# Minibinder variants against a Paenibacillus gliding motility regulatory protein

The target is the gliding motility regulatory protein from Paenibacillus.

Target sequence: MKKIVIIDDSAPFTLLIKQLLETEDVIVESYEDAGDFLKIPSRITGYDLIILDIHLPDVDGLHVLENLKNKPATKDIPVLLLSGDSRSEMVIRGMRMGAIDFMTKPIDPAQLIERVLDHLDRGIDQS

Starting binder sequence: MSKEELIERLRKILYKIAEEDVKNGRDESYLKEYNGLTVEERVELASEEMKGISEEELEILLYIAEAGFKEGFIDFNNIAEIVEKYGR

The predicted pose of the binder on its target:
Amino acid sequence: MKKIVIIDDSAPFTLLIKQLLETEDVIVESYEDAGDFLKIPSRITGYDLIILDIHLPDVDGLHVLENLKNKPATKDIPVLLLSGDSRSEMVIRGMRMGAIDFMTKPIDPAQLIERVLDHLDRGIDQS
Amino acid sequence: MSKEELIERLRKILYKIAEEDVKNGRDESYLKEYNGLTVEERVELASEEMKGISEEELEILLYIAEAGFKEGFIDFNNIAEIVEKYGR
């Protein structure tokens, strides 16, 4: 059973994604701000993918990505970035910091689900 | 809110969502049961399936449908997929 976390402040969007993925035997946890997520000890275990909105109300999402990639417990967890900003500098920075994928808003939920399931399948093959 | 009231509100928002899909060129469905149907037929089929869904799940669906339509991220297939899986 796969487990993911979504860090995004749109409750209706994260709830929709949760409903759609629940039927695929994927456990979805969500956080509306990065602070609550980052309080989890270095034993954040069992996440197969992190979906991270760069534009969070409390912190810069690229700083969250950097934090995740600098910790042994989370550095190997794939991160998919969401952004409302299509500027190439944000995409380049996120990919250089170790994100595996990047999608710009408005997000088509069907495309996000497809992308997530593909990444979860590849993660299984590598473990 | 009664289950009948929930289904009636869901019918209304689904009709708006499906009409918006058609206006945006999304009048095909990857869910075989819905492909080729008119907007009205799609809404009626989904609403029959809703009768087998719990009030709690219908409340969640209504929230997602109404907020998602307002925010612009939802289409008919998103809701229909959940309806079919919850209604078996």
């Amino acid at each position: 059973m796969k487990k993911i976390v979504i860090i995004d402040d749109s409750a209706p969007f994260t709830l929709l994604i949760k409903q759609l993925l629940e039927t695929e035997d994927v456990i979805v946890e969500s956080y509306e701000d990065a602070g609550d997520f980052l309080k989890i000890p270095s034993r954040i275990t069992g996440y197969d993918l992190i979906i991270l909105d760069i534009h969070l109300p409390d912190v810069d999402g690229l700083h969250v990505l950097e934090n995740l990639k600098n910790k042994p417990a989370t550095k190997d967890i794939p991160v998919l970035l969401l952004s409302g900003d299509s500027r190439s500098e944000m995409v380049i920075r996120g990919m250089r910091m170790g994100a595996i994928d990047f999608m710009t808003k408005p997000i088509d939920p069907a495309q996000l689900i497809e992308r997530v399931l593909d990444h979860l399948d590849r993660g299984i093959d590598q473990s | 809110m009664s289950k009948e009231e929930l289904i009636e509100r869901l019918r209304k928002i689904l009709y708006k969502i499906a009409e918006e899909d058609v206006k945006n060129g999304r009048d095909e469905s990857y869910l075989k049961e819905y492909n080729g149907l008119t907007v009205e037929e799609r809404v009626e089929l989904a609403s029959e399936e809703m009768k087998g869904i719990s009030e709690e799940e219908l409340e969640i669906l209504l929230y997602i449908a109404e907020a998602g339509f307002k925010e612009g991220f939802i289409d008919f297939n998103n809701i229909a997929e959940i309806v079919e899986k919850y209604g078996r």

Nothing here is measured in an assay: every structure and every effect on binding is a model's prediction.

## Helix 3 and the target's S10 to Q19 stretch

The first mutant is I60S, on binder helix 3, where the isoleucine rests against the target's L15 and Q19. In silico it performs on a par with the starting design, so I60 stays. The serine forms a hydrogen bond to target Q19, which may offset the lost nonpolar contact.

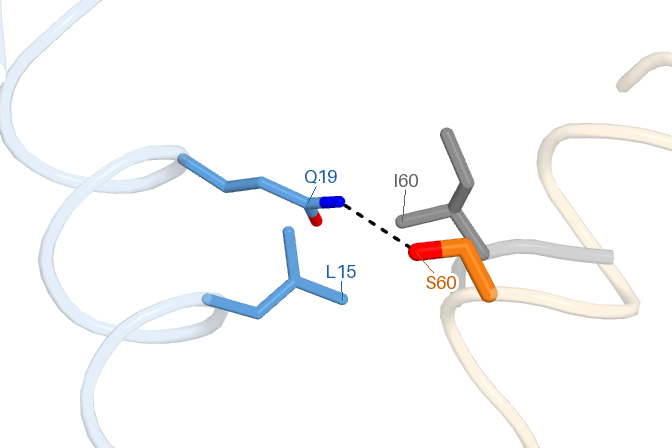
I60S near target L15 and Q19, with the old side chain gray, the new one orange and the target's residues blue. In every panel, a dashed line is a polar contact in that particular model; the text follows the consensus of the predictions, so the two can differ.

E71L replaces a helix 3 glutamate that hydrogen-bonds to S10, in a target loop. The mutant underperforms the starting design in silico, and the model cannot place it reliably. A leucine side chain cannot accept that hydrogen bond, a plausible cause of the drop.

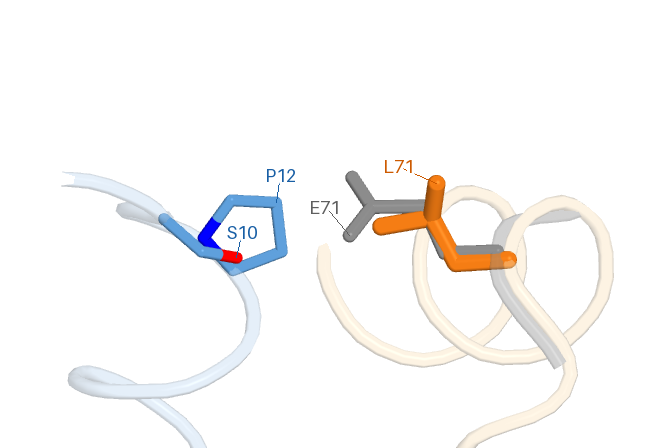
E71L laid onto the earlier design's pose, with target S10 and P12.

I64K changes a helix 3 isoleucine that lies against target L15 and L16. It underperforms in silico. No dependable binding pose emerges, but burying a charged lysine against two leucines is likely to be costly.

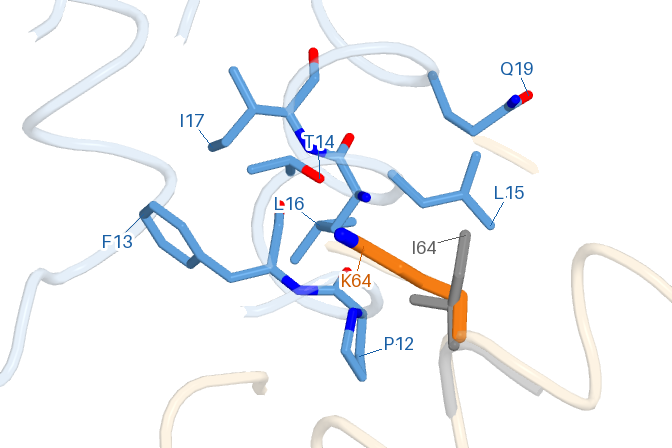
I64K laid onto the earlier design's pose, among target residues including P12, L15, L16 and Q19.

## Helix 4 and the target's L16 to L20 patch

On binder helix 4, N78Q lengthens an asparagine that touches target L16 and P109. This mutant underperforms the starting design in silico. Its placement is uncertain, so no contacts explain the result. Since the amide is preserved, the extra length may be the difficulty.

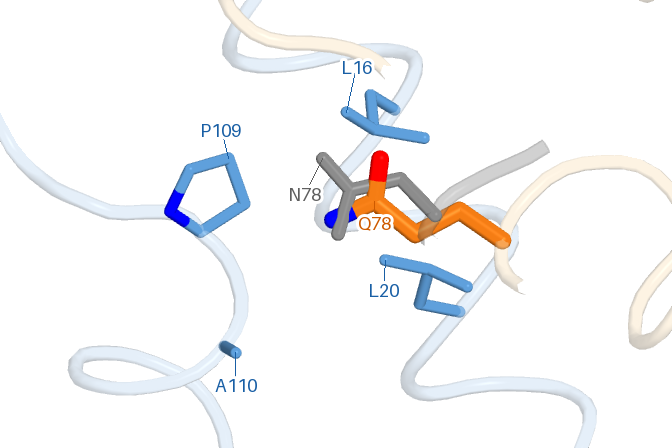
N78Q with target L16, L20, P109 and A110.

One turn along, I82L swaps an isoleucine lying against target Q19 and L20 for its isomer. The mutant outperforms the starting design in silico and becomes the best design so far. Leucine meets the same target residues, so the gain may come from a closer fit or from its greater preference for helices. I82L is carried forward.

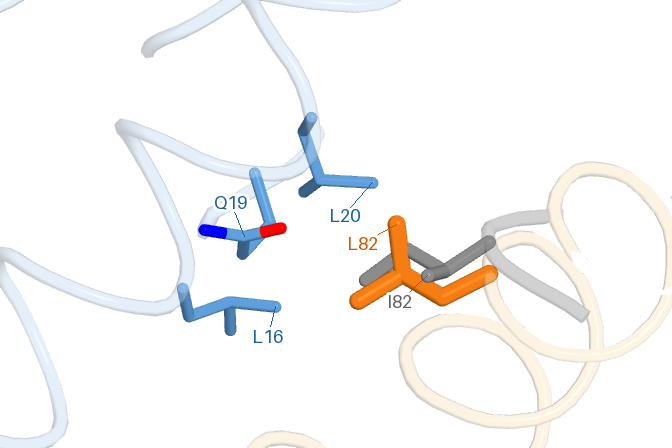
I82L with target L16, Q19 and L20.

## Helices 3 and 4 across the target surface

E71D shortens the binder glutamate that bonds to target S10 while keeping its charge. In silico it underperforms the best design so far by a wide margin, and its pose is unresolved. Charge alone seems insufficient here, perhaps because the carboxylate needs glutamate's length to reach the serine.

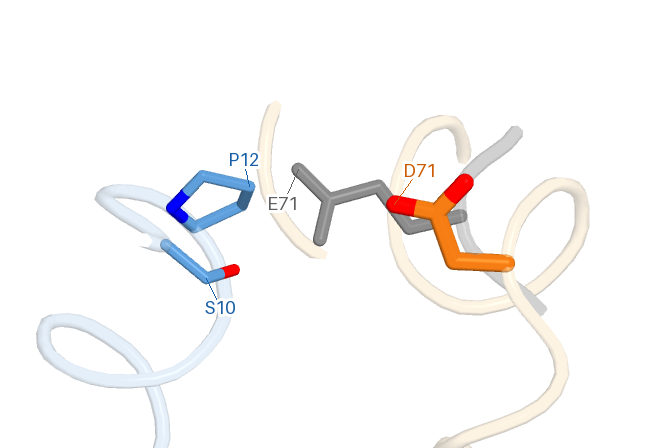
E71D beside target S10 and P12.

Y63E puts an acid in place of the helix 3 tyrosine that covers target P12 and L15. The mutant greatly underperforms in silico. The model settles on no trustworthy complex. Proline and leucine offer a nonpolar surface, which probably suits an aromatic ring much better than a carboxylate.

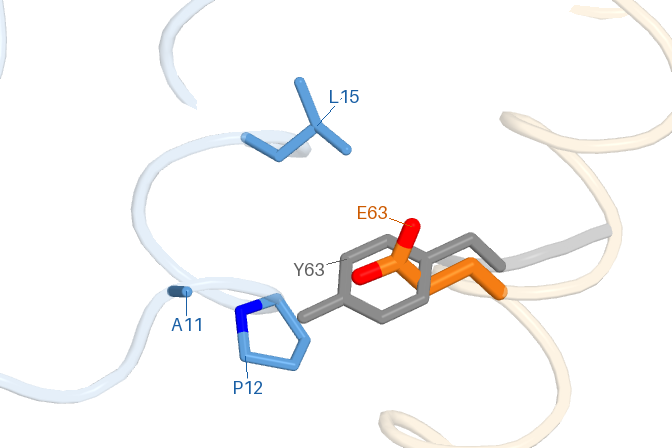
Y63E with target A11, P12 and L15.

E81F replaces a helix 4 glutamate that leans on target L20. In silico this mutant far outperforms the best design so far, and E81F is kept alongside I82L. The phenylalanine reaches target L20, P109 and I113, bridging two helices. Binder N78 and K85 give up contact with target P109 and T23 and form hydrogen bonds to the backbone of target I107 and E22, respectively. The likely source of the gain is that a large nonpolar ring now covers a hydrophobic patch where a charge used to sit.

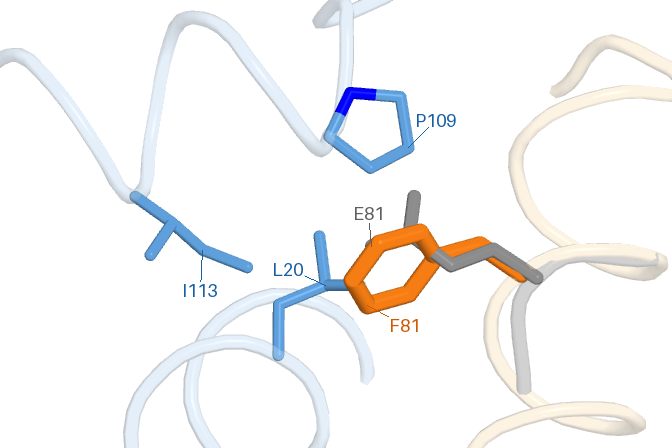
E81F with the old binder laid onto the new pose, showing target L20, P109 and I113.

E71F makes the same substitution at the binder glutamate that bonds to target S10. It underperforms heavily in silico, with no reliable pose. The contrast with binder position 81 suggests that the partner decides: a ring can cover nonpolar side chains, but it cannot stand in for a carboxylate bonded to serine.

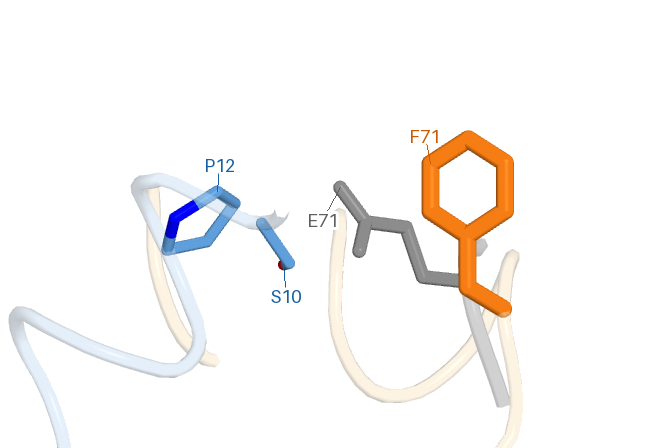
E71F beside target S10 and P12.

## The binder loop facing target P106

D75T alters the loop between binder helices 3 and 4. The aspartate touches target P106, and in the starting design it lies near the like charge of target D108. The mutant outperforms the best design so far in silico, so D75T joins E81F/I82L. Threonine keeps the contact with target P106, and binder R26 now meets that proline too. Removing a negative charge near an acidic target residue may help, as may the added arginine contact.

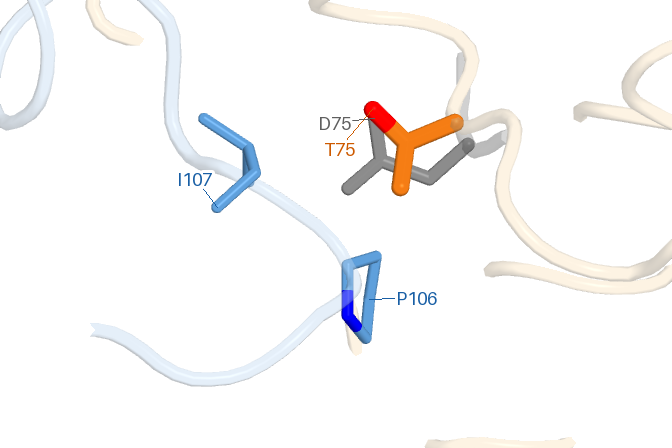
D75T with target P106 and I107.

## Helix 3 over target P12, L15 and L16

Y63G removes the binder ring that lies over target P12 and L15. In silico, the mutant underperforms. Glycine makes no lasting contact with the target, and binder I60 loses target L15, although binder I74 picks up target L16. Lost nonpolar coverage and glycine's tendency to loosen a helix could both contribute.

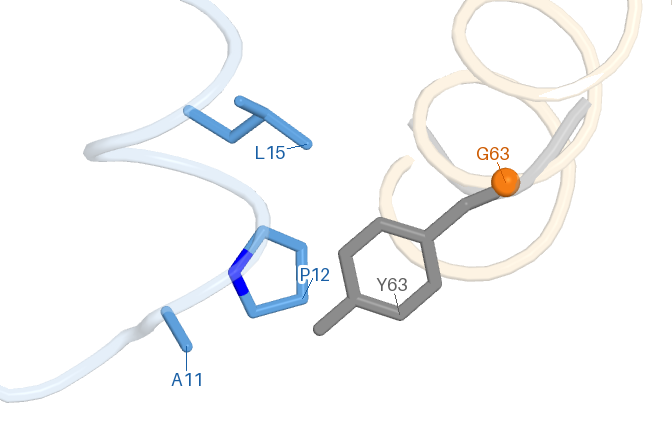
Y63G with target A11, P12 and L15.

Y63M exchanges the same tyrosine, over target P12 and L15, for a flexible nonpolar chain. This mutant also underperforms in silico. Methionine reaches target L15 but not P12, while binder I74 again meets target L16. Hydrophobicity alone appears not to replace the breadth of the ring.

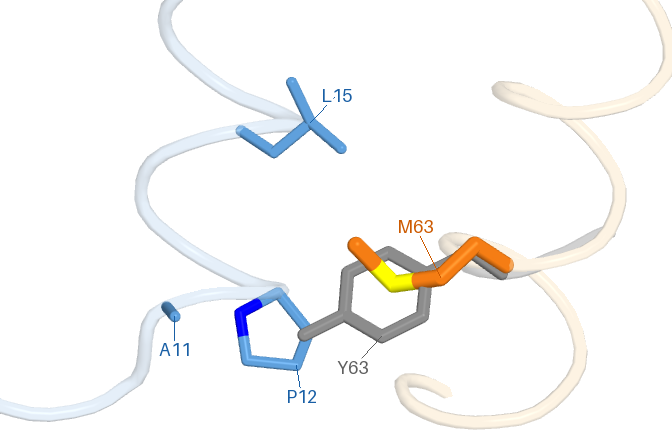
Y63M with target A11, P12 and L15.

I64F enlarges the binder side chain seated against target L15 and L16. It sharply underperforms the best design so far in silico. The ring keeps both leucines and adds target Q19, but binder I60 loses target L15 and Q19, and binder K85 loses its bond to the backbone of target E22. The extra bulk probably pushes other parts of the interface apart.

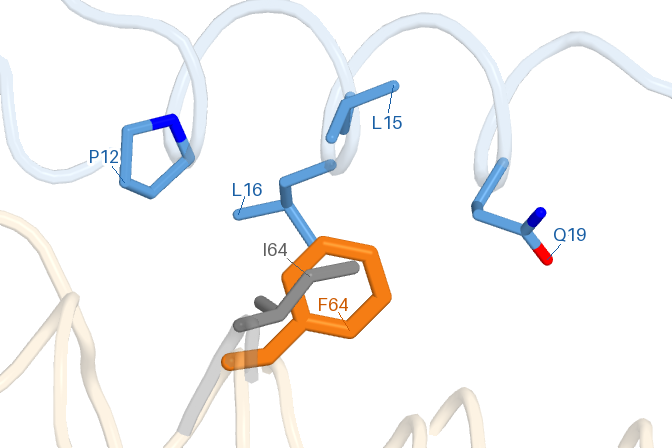
I64F with target P12, L15, L16 and Q19.

## The periphery of the interface

D27G changes a binder loop aspartate that has no consistent contact with the target. The mutant is about level with the best design so far in silico and is not kept. Glycine does not engage the target either, which fits a position outside the interface.

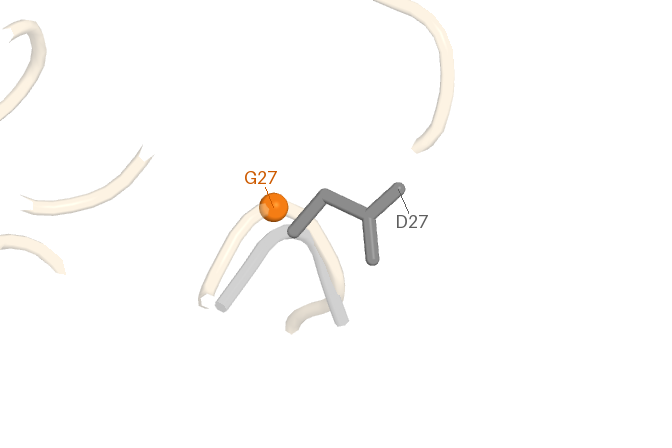
D27G, with no target residue close enough to be drawn.

N77L edits a helix 4 asparagine that only grazes target P109. In silico it underperforms by a large margin. The model gives no dependable pose, and so light an original contact does not explain so large a drop.

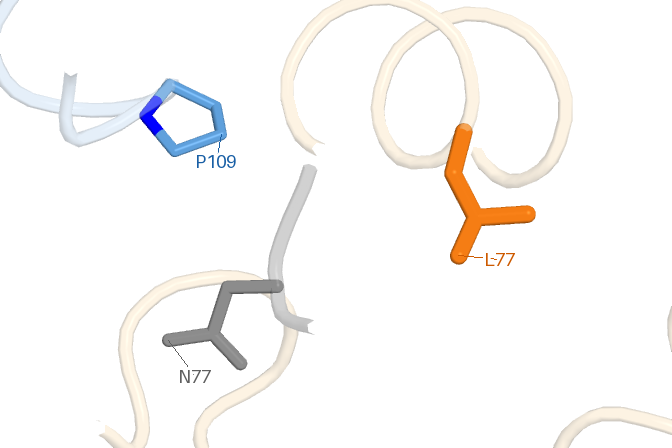
N77L laid onto the earlier design's pose, with target P109.

## The hydrophobic centre around target L16 and L20

I64A trims the binder isoleucine on target L15 and L16 to a methyl group. The mutant strongly underperforms in silico. Alanine only brushes target L16, and contacts shift elsewhere. Binder F73 gains target P109 and binder I74 gains target L16, while binder R26 and T75 leave target P106. Binder N78 trades its hydrogen bond to the backbone of target I107 for one to target D108. The interface seems to rearrange around a gap without making up for it.

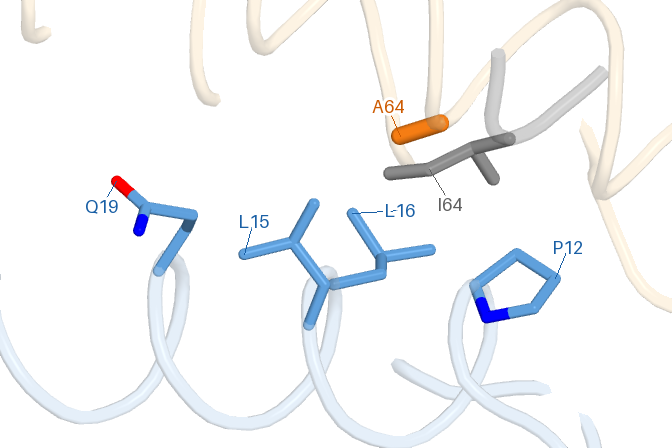
I64A with target P12, L15, L16 and Q19.

F73M replaces a binder loop phenylalanine that contacts target P12, F13 and L16. It roughly matches the best design so far in silico, and F73 is retained. Methionine lies against target K105 instead, while binder F81 gains target A110 and binder L82 gains target L16. These additions may balance the loss of the ring's contacts.

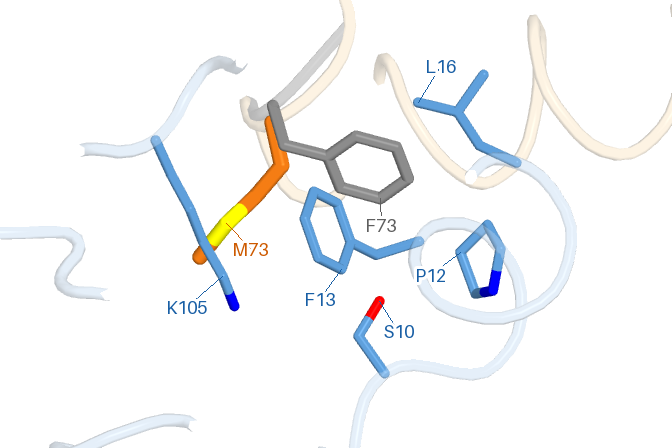
F73M with target S10, P12, F13, L16 and K105.

I64T puts a smaller, polar, still branched residue where the binder isoleucine meets target L15 and L16. In silico the mutant underperforms severely. Threonine keeps target L16 and hydrogen-bonds to Q19 but loses L15, and binder I74 gains target L16. The new bond apparently cannot repay the loss of a snug nonpolar fit.

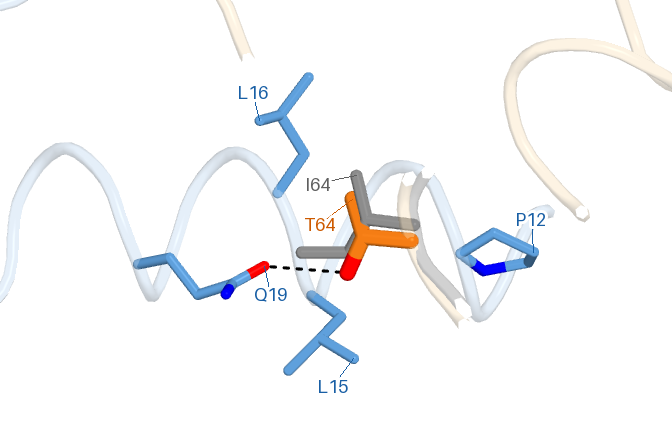
I64T with target P12, L15, L16 and Q19.

F81L shrinks the binder side chain that spans target L20, P109 and I113. It underperforms the best design so far in silico. Leucine holds only target P109. Binder N78 gains contact with target P109 and binder K85 with target Q19, but binder R26 loses target P106. Leucine is probably too small to bridge the two target helices.

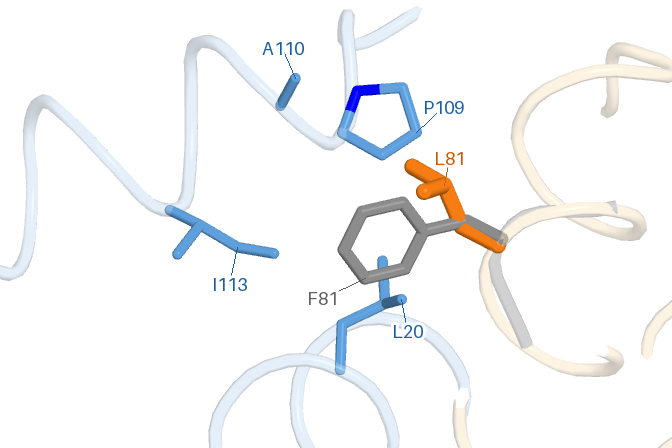
F81L with target L20, P109, A110 and I113.

## The whole interface

The best design overall is D75T/E81F/I82L, which far outperforms the starting design in silico and has a confidently predicted interface.

Final binder sequence: MSKEELIERLRKILYKIAEEDVKNGRDESYLKEYNGLTVEERVELASEEMKGISEEELEILLYIAEAGFKEGFITFNNIAFLVEKYGR

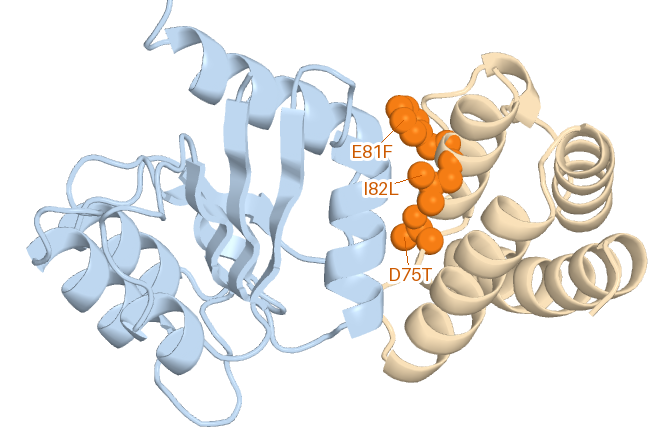
The final complex, with the target pale blue, the binder pale orange and the D75T/E81F/I82L side chains as orange spheres.

The predictions favor a binder that covers the target's nonpolar surface, from P12, L15 and L16 across to L20, P109 and I113, with side chains of matching size. On binder helix 4, position 81 gives the largest gain with a phenylalanine spanning two target helices, and leucine is preferred to isoleucine at 82. On binder helix 3, position 63 favors tyrosine over acidic, minimal or flexible replacements. Binder position 64 favors isoleucine, with larger, smaller, polar and charged alternatives all faring worse.

Around this centre, the predictions favor specific polar residues on the binder: E71 for its hydrogen bond to target S10, N78 for its bond to the backbone of target I107, and neutral threonine over aspartate at 75, beside target P106. Binder N77 is also preferred to leucine, for unclear reasons. Binder positions 27, 60 and 73 each tolerate the one edit tried.

For predicted binding, the things to avoid are charges against the target's nonpolar patches, side chains that overfill or underfill the space at target L15 and L16, and changes to the length or polarity of the binder's hydrogen-bonding residues at 71 and 78.